The target is NADH dehydrogenase [ubiquinone] 1 alpha subcomplex assembly factor 3 from Galdieria. Its binding site combines a β-strand, whose backbone is available for hydrogen bonding, with neighbouring helices and loops rich in hydrophobic side chains.

Target sequence: MIPYRTSDRLWQCLSHRKLSSFKSLIGETNGNRMKLDGYSGAYFVVNNVEVRSSILLLPHTGYLWRPQTFAEVTPNSFTLFRLLVPKLDILIVGGGSVTPHLSEENYRQVSSVCQAFELLKTEDACSLFNLMNEEGRHVGAALIRAGF

Starting minibinder, 76 residues: QINLFEKGKEIFAKHGLDALDDVEELPFSKDYKEDYGIDKNAVKQLIKDPKKREKIIQELKDFARENGLDDIFEDQ

The predicted pose of the binder on its target:
């Protein structure tokens, strides 16, 4: 038996390998939880898949998100979270390179369907999402890429 | 695999509603399953026209019934 090691350096090495091999590793350890393995100004790495877009994350699935800068966000940008049953315990909003500011209408929409939410730079939002999702919380994220 | 969200997006677009236009499925999300229901009260709040609202809710119910998901849309 040769155990796999999961360290920061192992994850860096795997970023240069075929994605199919990496998906197999994830499936062996825990195939049903979303994790932000990395990011840059131009992309996210979600379960070791590079995604060059804004994203929405739930504990066990994810979506592409059409707003590519936070200025493009509208009340309709959060409709997914308003429609879900069960509701999120917390929503984490990553505004890219700066801490985002929600318009009054966007704020009302988010606060009406999620009792707790955090507005952060994307780099901080990624860390918090991973922390809370690993703890088993019903957490979601709406993330603009860090360089946008 | 049955995706009520993707059907809901299609139904919304059919009736000229763009409320879910900002969301698309990730290609690899098919490898991860999470079952969510849809909040009927949120649908009612998104759609002001009573005829359109009832029609959309009925279309979602019909799709769920055809696919063995009837309990997702139960309301009191």
């Amino acid at each position: 038996m040769i155990p796999y090691r999961t360290s920061d350096r192992l994850w860096q090495c795997l970023s240069h390998r075929k994605l199919s091999s990496f998906k197999s590793l994830i499936g062996e350890t825990n195939g049903n939880r979303m994790k932000l393995d990395g990011y840059s100004g131009a992309y996210f790495v979600v379960n070791n898949v590079e995604v060059r877009s804004s994203i929405l994350l739930l504990p066990h699935t994810g979506y592409l998100w059409r707003p590519q800068t936070f200025a493009e966000v509208t009340p309709n940008s959060f409709t997914l979270f308003r429609l879900l049953v069960p509701k999120l315990d917390i929503l984490i909003v990553g505004g890219g390179s700066v801490t985002p500011h929600l318009s009054e209408e966007n704020y009302r929409q988010v606060s009406s369907v999620c009792q707790a939410f955090e507005l952060l730079k994307t780099e901080d939002a990624c860390s918090l999402f991973n922390l809370m999702n690993e703890e088993g919380r019903h957490v979601g994220a709406a993330l603009i890429r860090a360089g946008f | 695999q049955i995706n009520l969200f993707e059907k809901g997006k299609e139904i919304f677009a059919k009736h000229g509603l763009d409320a879910l236009d900002d969301v698309e499925e990730l290609p690899f999300s098919k490898d991860y399953k999470e079952d969510y229901g849809i909040d009927k009260n949120a649908v009612k709040q998104l759609i002001k026209d009573p005829k359109k609202r009832e029609k959309i809710i009925q279309e979602l119910k019909d799709f769920a019934r055809e696919n063995g998901l009837d309990d997702i849309f139960e309301d009191q």

All structures here are computed, and every binding outcome is inferred from them rather than measured. Each step mutates the current lead, meaning the best design so far.

Q: Does G37A weaken the interaction between binder and target?

A: No, the predicted interaction tightens, and G37A is kept. Both glycine and alanine, in the binder's second helix, form a backbone hydrogen bond with target V85. The pose shifts, letting binder S29 bond to the backbone of target G62 and binder E74 touch target V85. Alanine may help by steadying the helix, where glycine is very flexible.

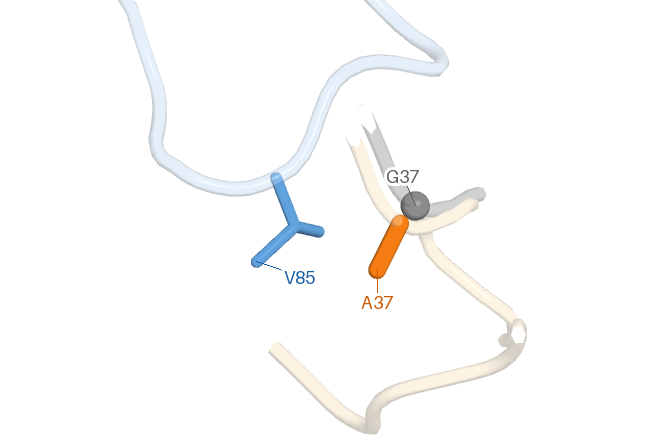
G37A beside target V85, with the old residue in gray, the new in orange and the target's residues in blue. Throughout, dashed lines are the polar contacts of just the one model drawn; the text follows the consensus of the predictions, so the two can differ.

Q: Could F5N+I38R cost the binder some of its grip?

A: Yes, the modelled grip loosens greatly, and the pair is dropped. Binder F5, in the first helix, rests against target Y63 and L80, while binder I38 grazes target L83 and V85. The variant cannot be placed reliably. Polar side chains probably suit this hydrophobic patch poorly, but neither mutation can be blamed alone.

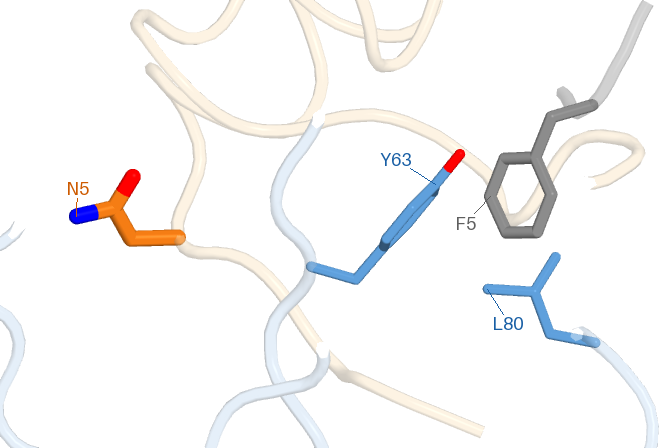
F5N, laid onto the earlier pose, with target Y63 and L80.

Q: Could you tell me whether Q76L improves affinity?

A: No, predicted affinity drops sharply. The binder's terminal glutamine lies against target V85 and K87, whereas leucine finds no lasting contact. The pose shifts, and binder L46 loses target L83. Glutamine stays.

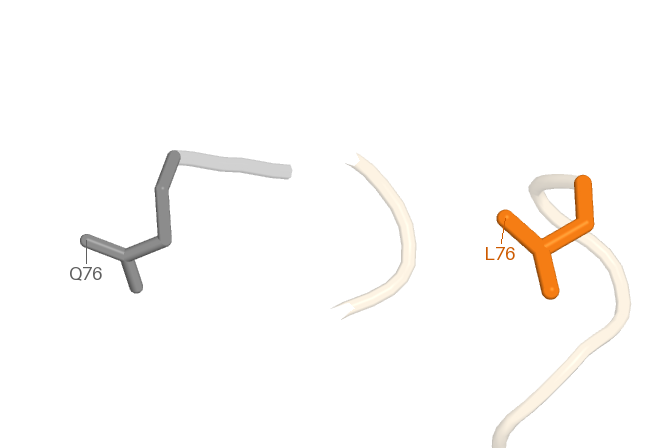
Q76L, with the old binder laid onto the new pose and no target residue close enough to draw.

Q: Is the S29N variant worse at binding than the current lead?

A: No, it is predicted to be equivalent, so the lead stands. This loop serine touches target T61 and G62 and bonds to the latter's backbone. In a shifted pose, asparagine touches target M34 and T61 and bonds to T61, apparently an even trade.

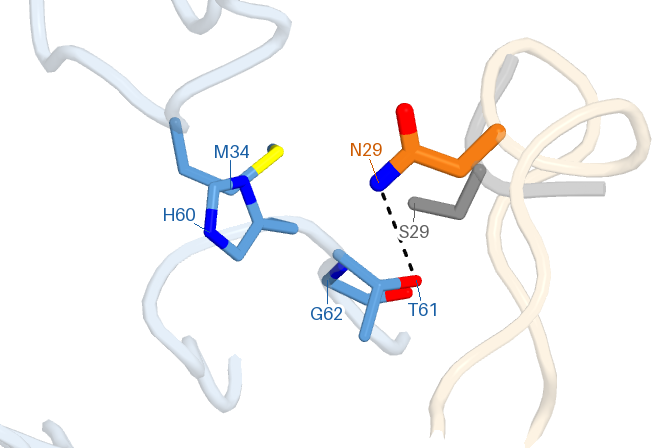
S29N with target M34, H60, T61 and G62.

Q: In short, what is the expected effect of A19Y?

A: Essentially none is expected, and it is not kept. The loop alanine's backbone bonds to target T79. Tyrosine leans on that threonine instead, while binder L46 loses touch with it, so the larger ring seems only to rearrange contacts.

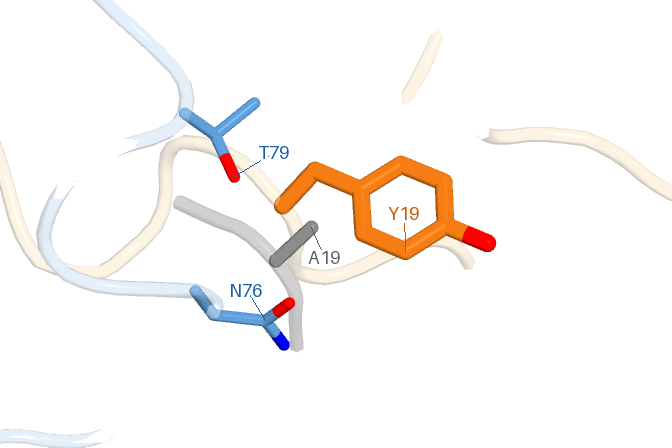
A19Y with target N76 and T79.

Q: Does A37M weaken the interaction?

A: No, the computed interaction is essentially unaffected, and alanine stays. The backbone bond to target V85 persists, though the pose shifts and binder E34 no longer rests against target H60. Methionine also suits helices, and its extra length adds no contact.

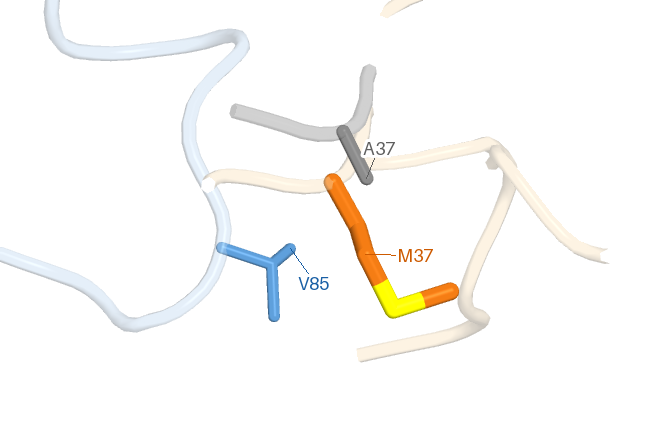
A37M beside target V85.

Q: Could P27G+K33R cost the binder some grip?

A: No, the predicted grip stays as before, and neither is adopted. Glycine in the loop brushes target L19, where proline had no lasting contact, and neither side chain at binder position 33 engages. As the pose shifts, binder F28 gains target G62, but binder L26 and S29 lose their hydrogen bonds to it, and binder E25 leaves target Y63.

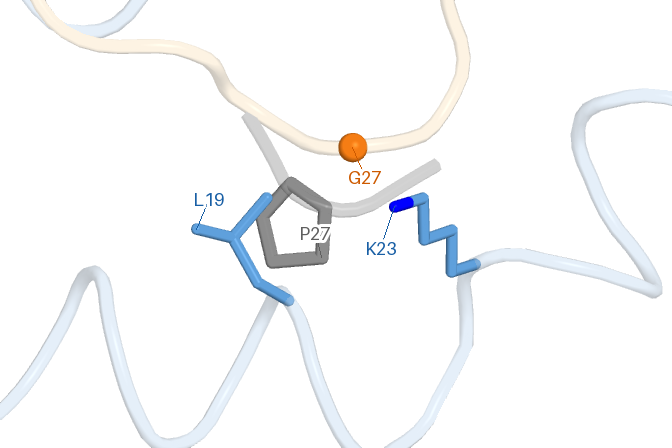
P27G with target L19 and K23, the old binder laid onto the new pose.

Q: Would you say L46M improves affinity?

A: No, computed affinity falls steeply, so leucine stays. From the second helix, leucine contacts target T79 and L83. Methionine keeps both and adds target R82, while a pose shift moves target L83 away from binder A42 and against binder F5. These contacts do not explain so large a loss.

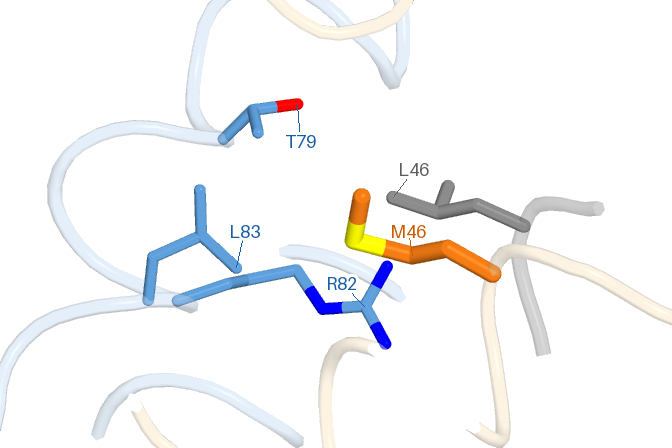
L46M with target T79, R82 and L83.

Q: Does the Y32A variant bind less well than the current lead?

A: Yes, it is predicted to be worse and is set aside. The tyrosine, in the second helix, lies against target N32 and H60, whereas alanine only skims target T61 and Y63. In the shifted pose, binder D35 bonds to the backbone of target H60, but binder Q45 loses its bond to target R82. The ring's lost surface probably goes uncompensated.

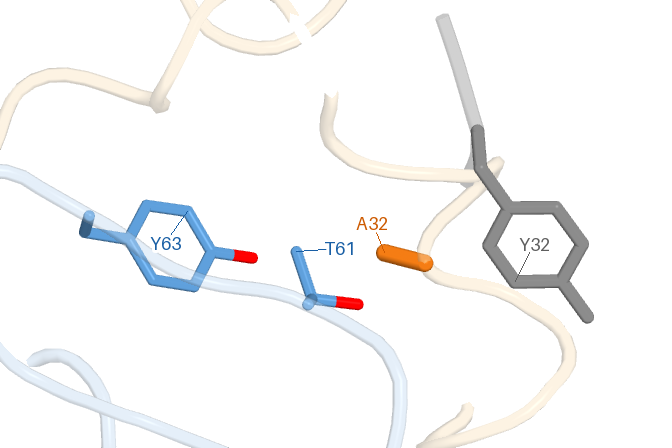
Y32A with target T61 and Y63, the old binder laid onto the new pose.

Q: Briefly, what should D39H do to binding?

A: It is expected to enhance binding, and it joins G37A in the lead. The aspartate, in the second helix, has a backbone bond to target L83, touches target V85 and forms a salt bridge with target K87. Histidine holds no lasting contact, but the binder resettles: its I38 meets target L80 and L83, and its S29 meets target M34, while some contacts with target T79 and P67 go. The new hydrophobic packing may outweigh the lost polar bonds.

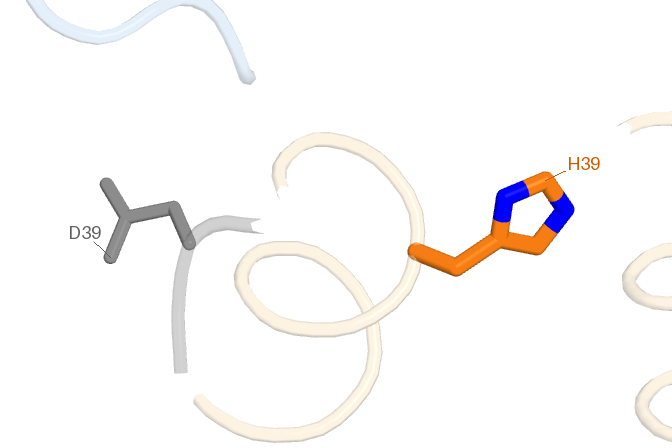
D39H, with the old binder laid onto the new pose and no target residue near enough to show.

Q: Does D21Q weaken the interaction?

A: No, the modelled interaction is about the same, and aspartate remains. This loop position bonds to target R66 through its backbone, which glutamine also provides. Binder N41 slips off target L83 at no evident cost.

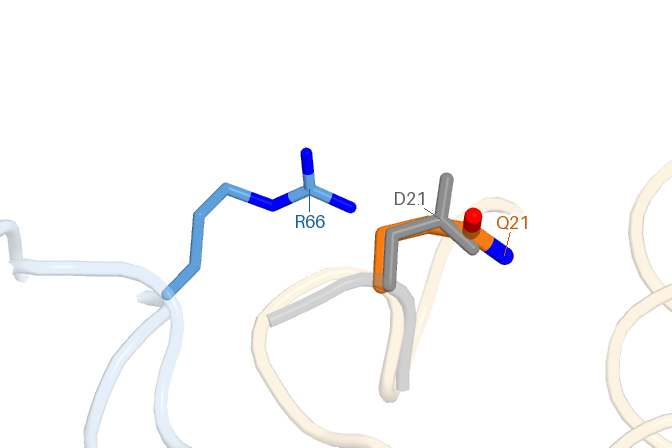
D21Q beside target R66.

Q: Could A19P+E25R loosen the binder's grip?

A: No, the predicted grip tightens, and both are carried forward. Proline, like alanine, only grazes target N76 and T79. On the binder's strand, arginine keeps glutamate's contact with target Y63, adds a hydrogen bond to it and reaches target T61. That is a plausible source of the gain, but proline may also stiffen its loop, and neither mutation is tested alone.

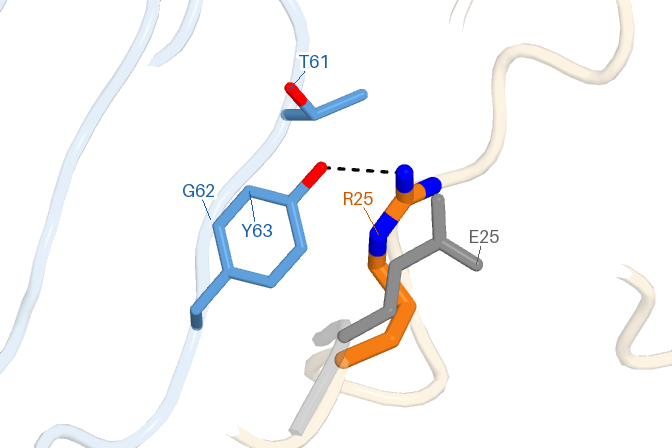
E25R with target T61, G62 and Y63, the old binder laid onto the new pose.

Q: Can you tell me whether H39S improves affinity?

A: No, predicted affinity drops, so histidine stays. Serine restores the backbone bond to target L83 that aspartate made. The pose shifts and binder K30 engages target H60 and T61, but binder E34 loses its bonds to target T61 and Y63, and binder I38 leaves target L80. Histidine's value seems to lie in the pose that accompanies it.

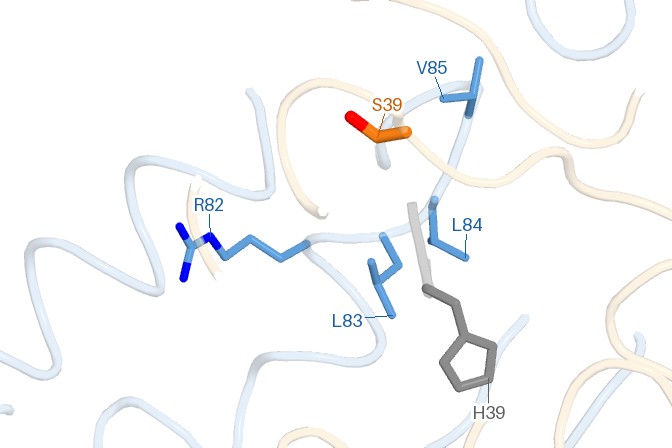
H39S with target R82, L83, L84 and V85, the old binder laid onto the new pose.

Q: Is the A64L variant a worse binder than the current lead?

A: No, it is computed to be equivalent and is not kept. Neither residue at this third-helix position makes lasting contact with the target, and binder P27 parts from target L14 without apparent penalty.

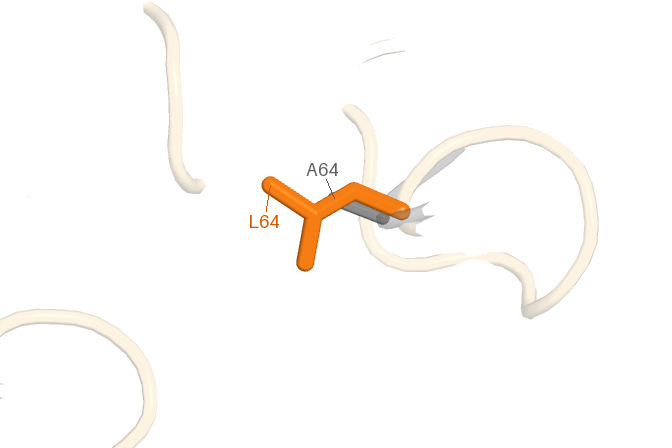
A64L, with no target residue close enough to draw.

Q: What effect is expected from L26P?

A: It is expected to diminish binding, and leucine stays. Just past the binder's strand, leucine nestles against target G62, Y63 and L64 and shares a backbone bond with G62. Proline retains only Y63, and binder E24 loses its packing against target L64. Proline's rigid ring and missing amide hydrogen probably disrupt the backbone pairing.

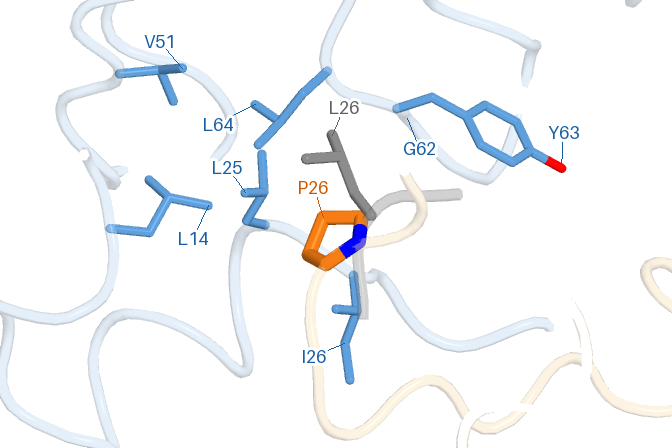
L26P amid target residues including G62, Y63 and L64.

Q: Does V23I+H39S weaken the interaction?

A: Yes, the predicted interaction weakens greatly, and both are discarded. On the binder's strand, isoleucine keeps valine's contacts with target L56 and Y63 and adds target L80. Serine again bonds to target L83, and the shifted pose separates binder I38 from target L80 and L83. Since H39S alone costs less, the bulkier isoleucine seems to add harm, at least alongside serine.

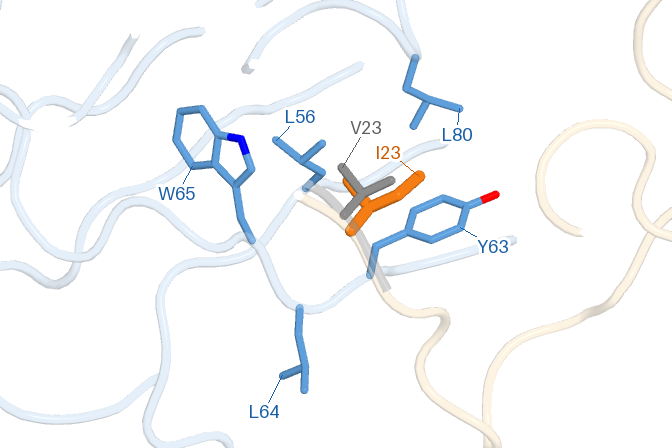
V23I with target L56, Y63, L64, W65 and L80.

Q: Could L4P+F5L cost the binder some grip?

A: Yes, the modelled grip loosens severely, and the lead is unchanged. Binder position 4 has no lasting target contact either way, but proline may distort the first helix. Leucine at position 5 keeps target Y63 yet loses target L80, and binder V23 and R25 stop nestling against that tyrosine. Either mutation, or both, could be responsible.

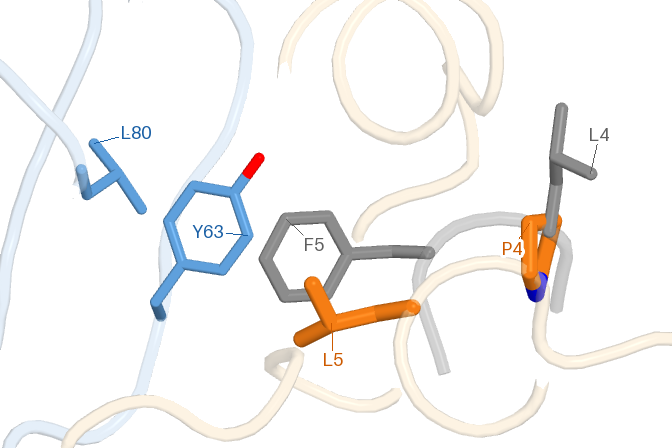
L4P+F5L with target Y63 and L80.

The best design overall carries A19P+E25R+G37A+D39H and is predicted to bind far better than the start, with a confidently modelled interface.

Final sequence: QINLFEKGKEIFAKHGLDPLDDVERLPFSKDYKEDYAIHKNAVKQLIKDPKKREKIIQELKDFARENGLDDIFEDQ

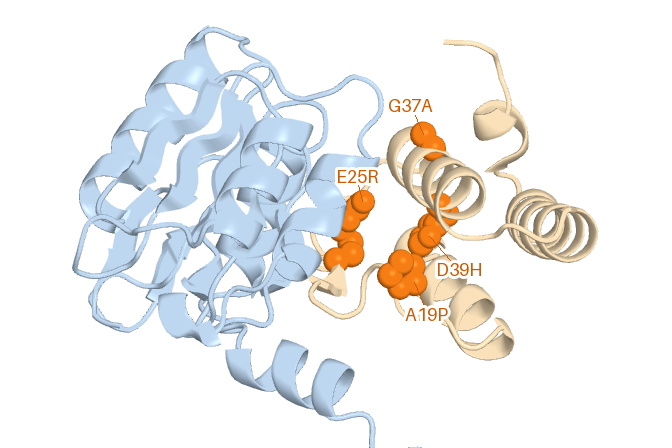
The final complex, with the target pale blue, the binder pale orange and side chains that differ from the start as orange spheres.

The predictions favor a binder whose residues 22 to 26 pair backbone to backbone with target R66, L64 and G62. Along this stretch, acidic D21 and D22 form salt bridges with target R66, compact V23 fits against target L56 and Y63, long polar R25 bonds to target Y63, and L26 lies along the target's strand. Nearby, aromatic binder F28 sits among target F22, I26, M34, V46 and V49, while binder S29 and E34 supply hydrogen bonds.

They also favor hydrophobic cover for target L80 and L83, supplied by binder F5, L20, I38 and A42, with a helix-friendly residue at binder position 37 and histidine at 39. Binder Y32, L46 and Q76 are worth keeping, although they lie outside the final contacts. The changes to avoid are proline at 26, serine at 39 (especially with isoleucine at 23), polar replacements at 5 and 38 together, and proline at 4 combined with leucine at 5.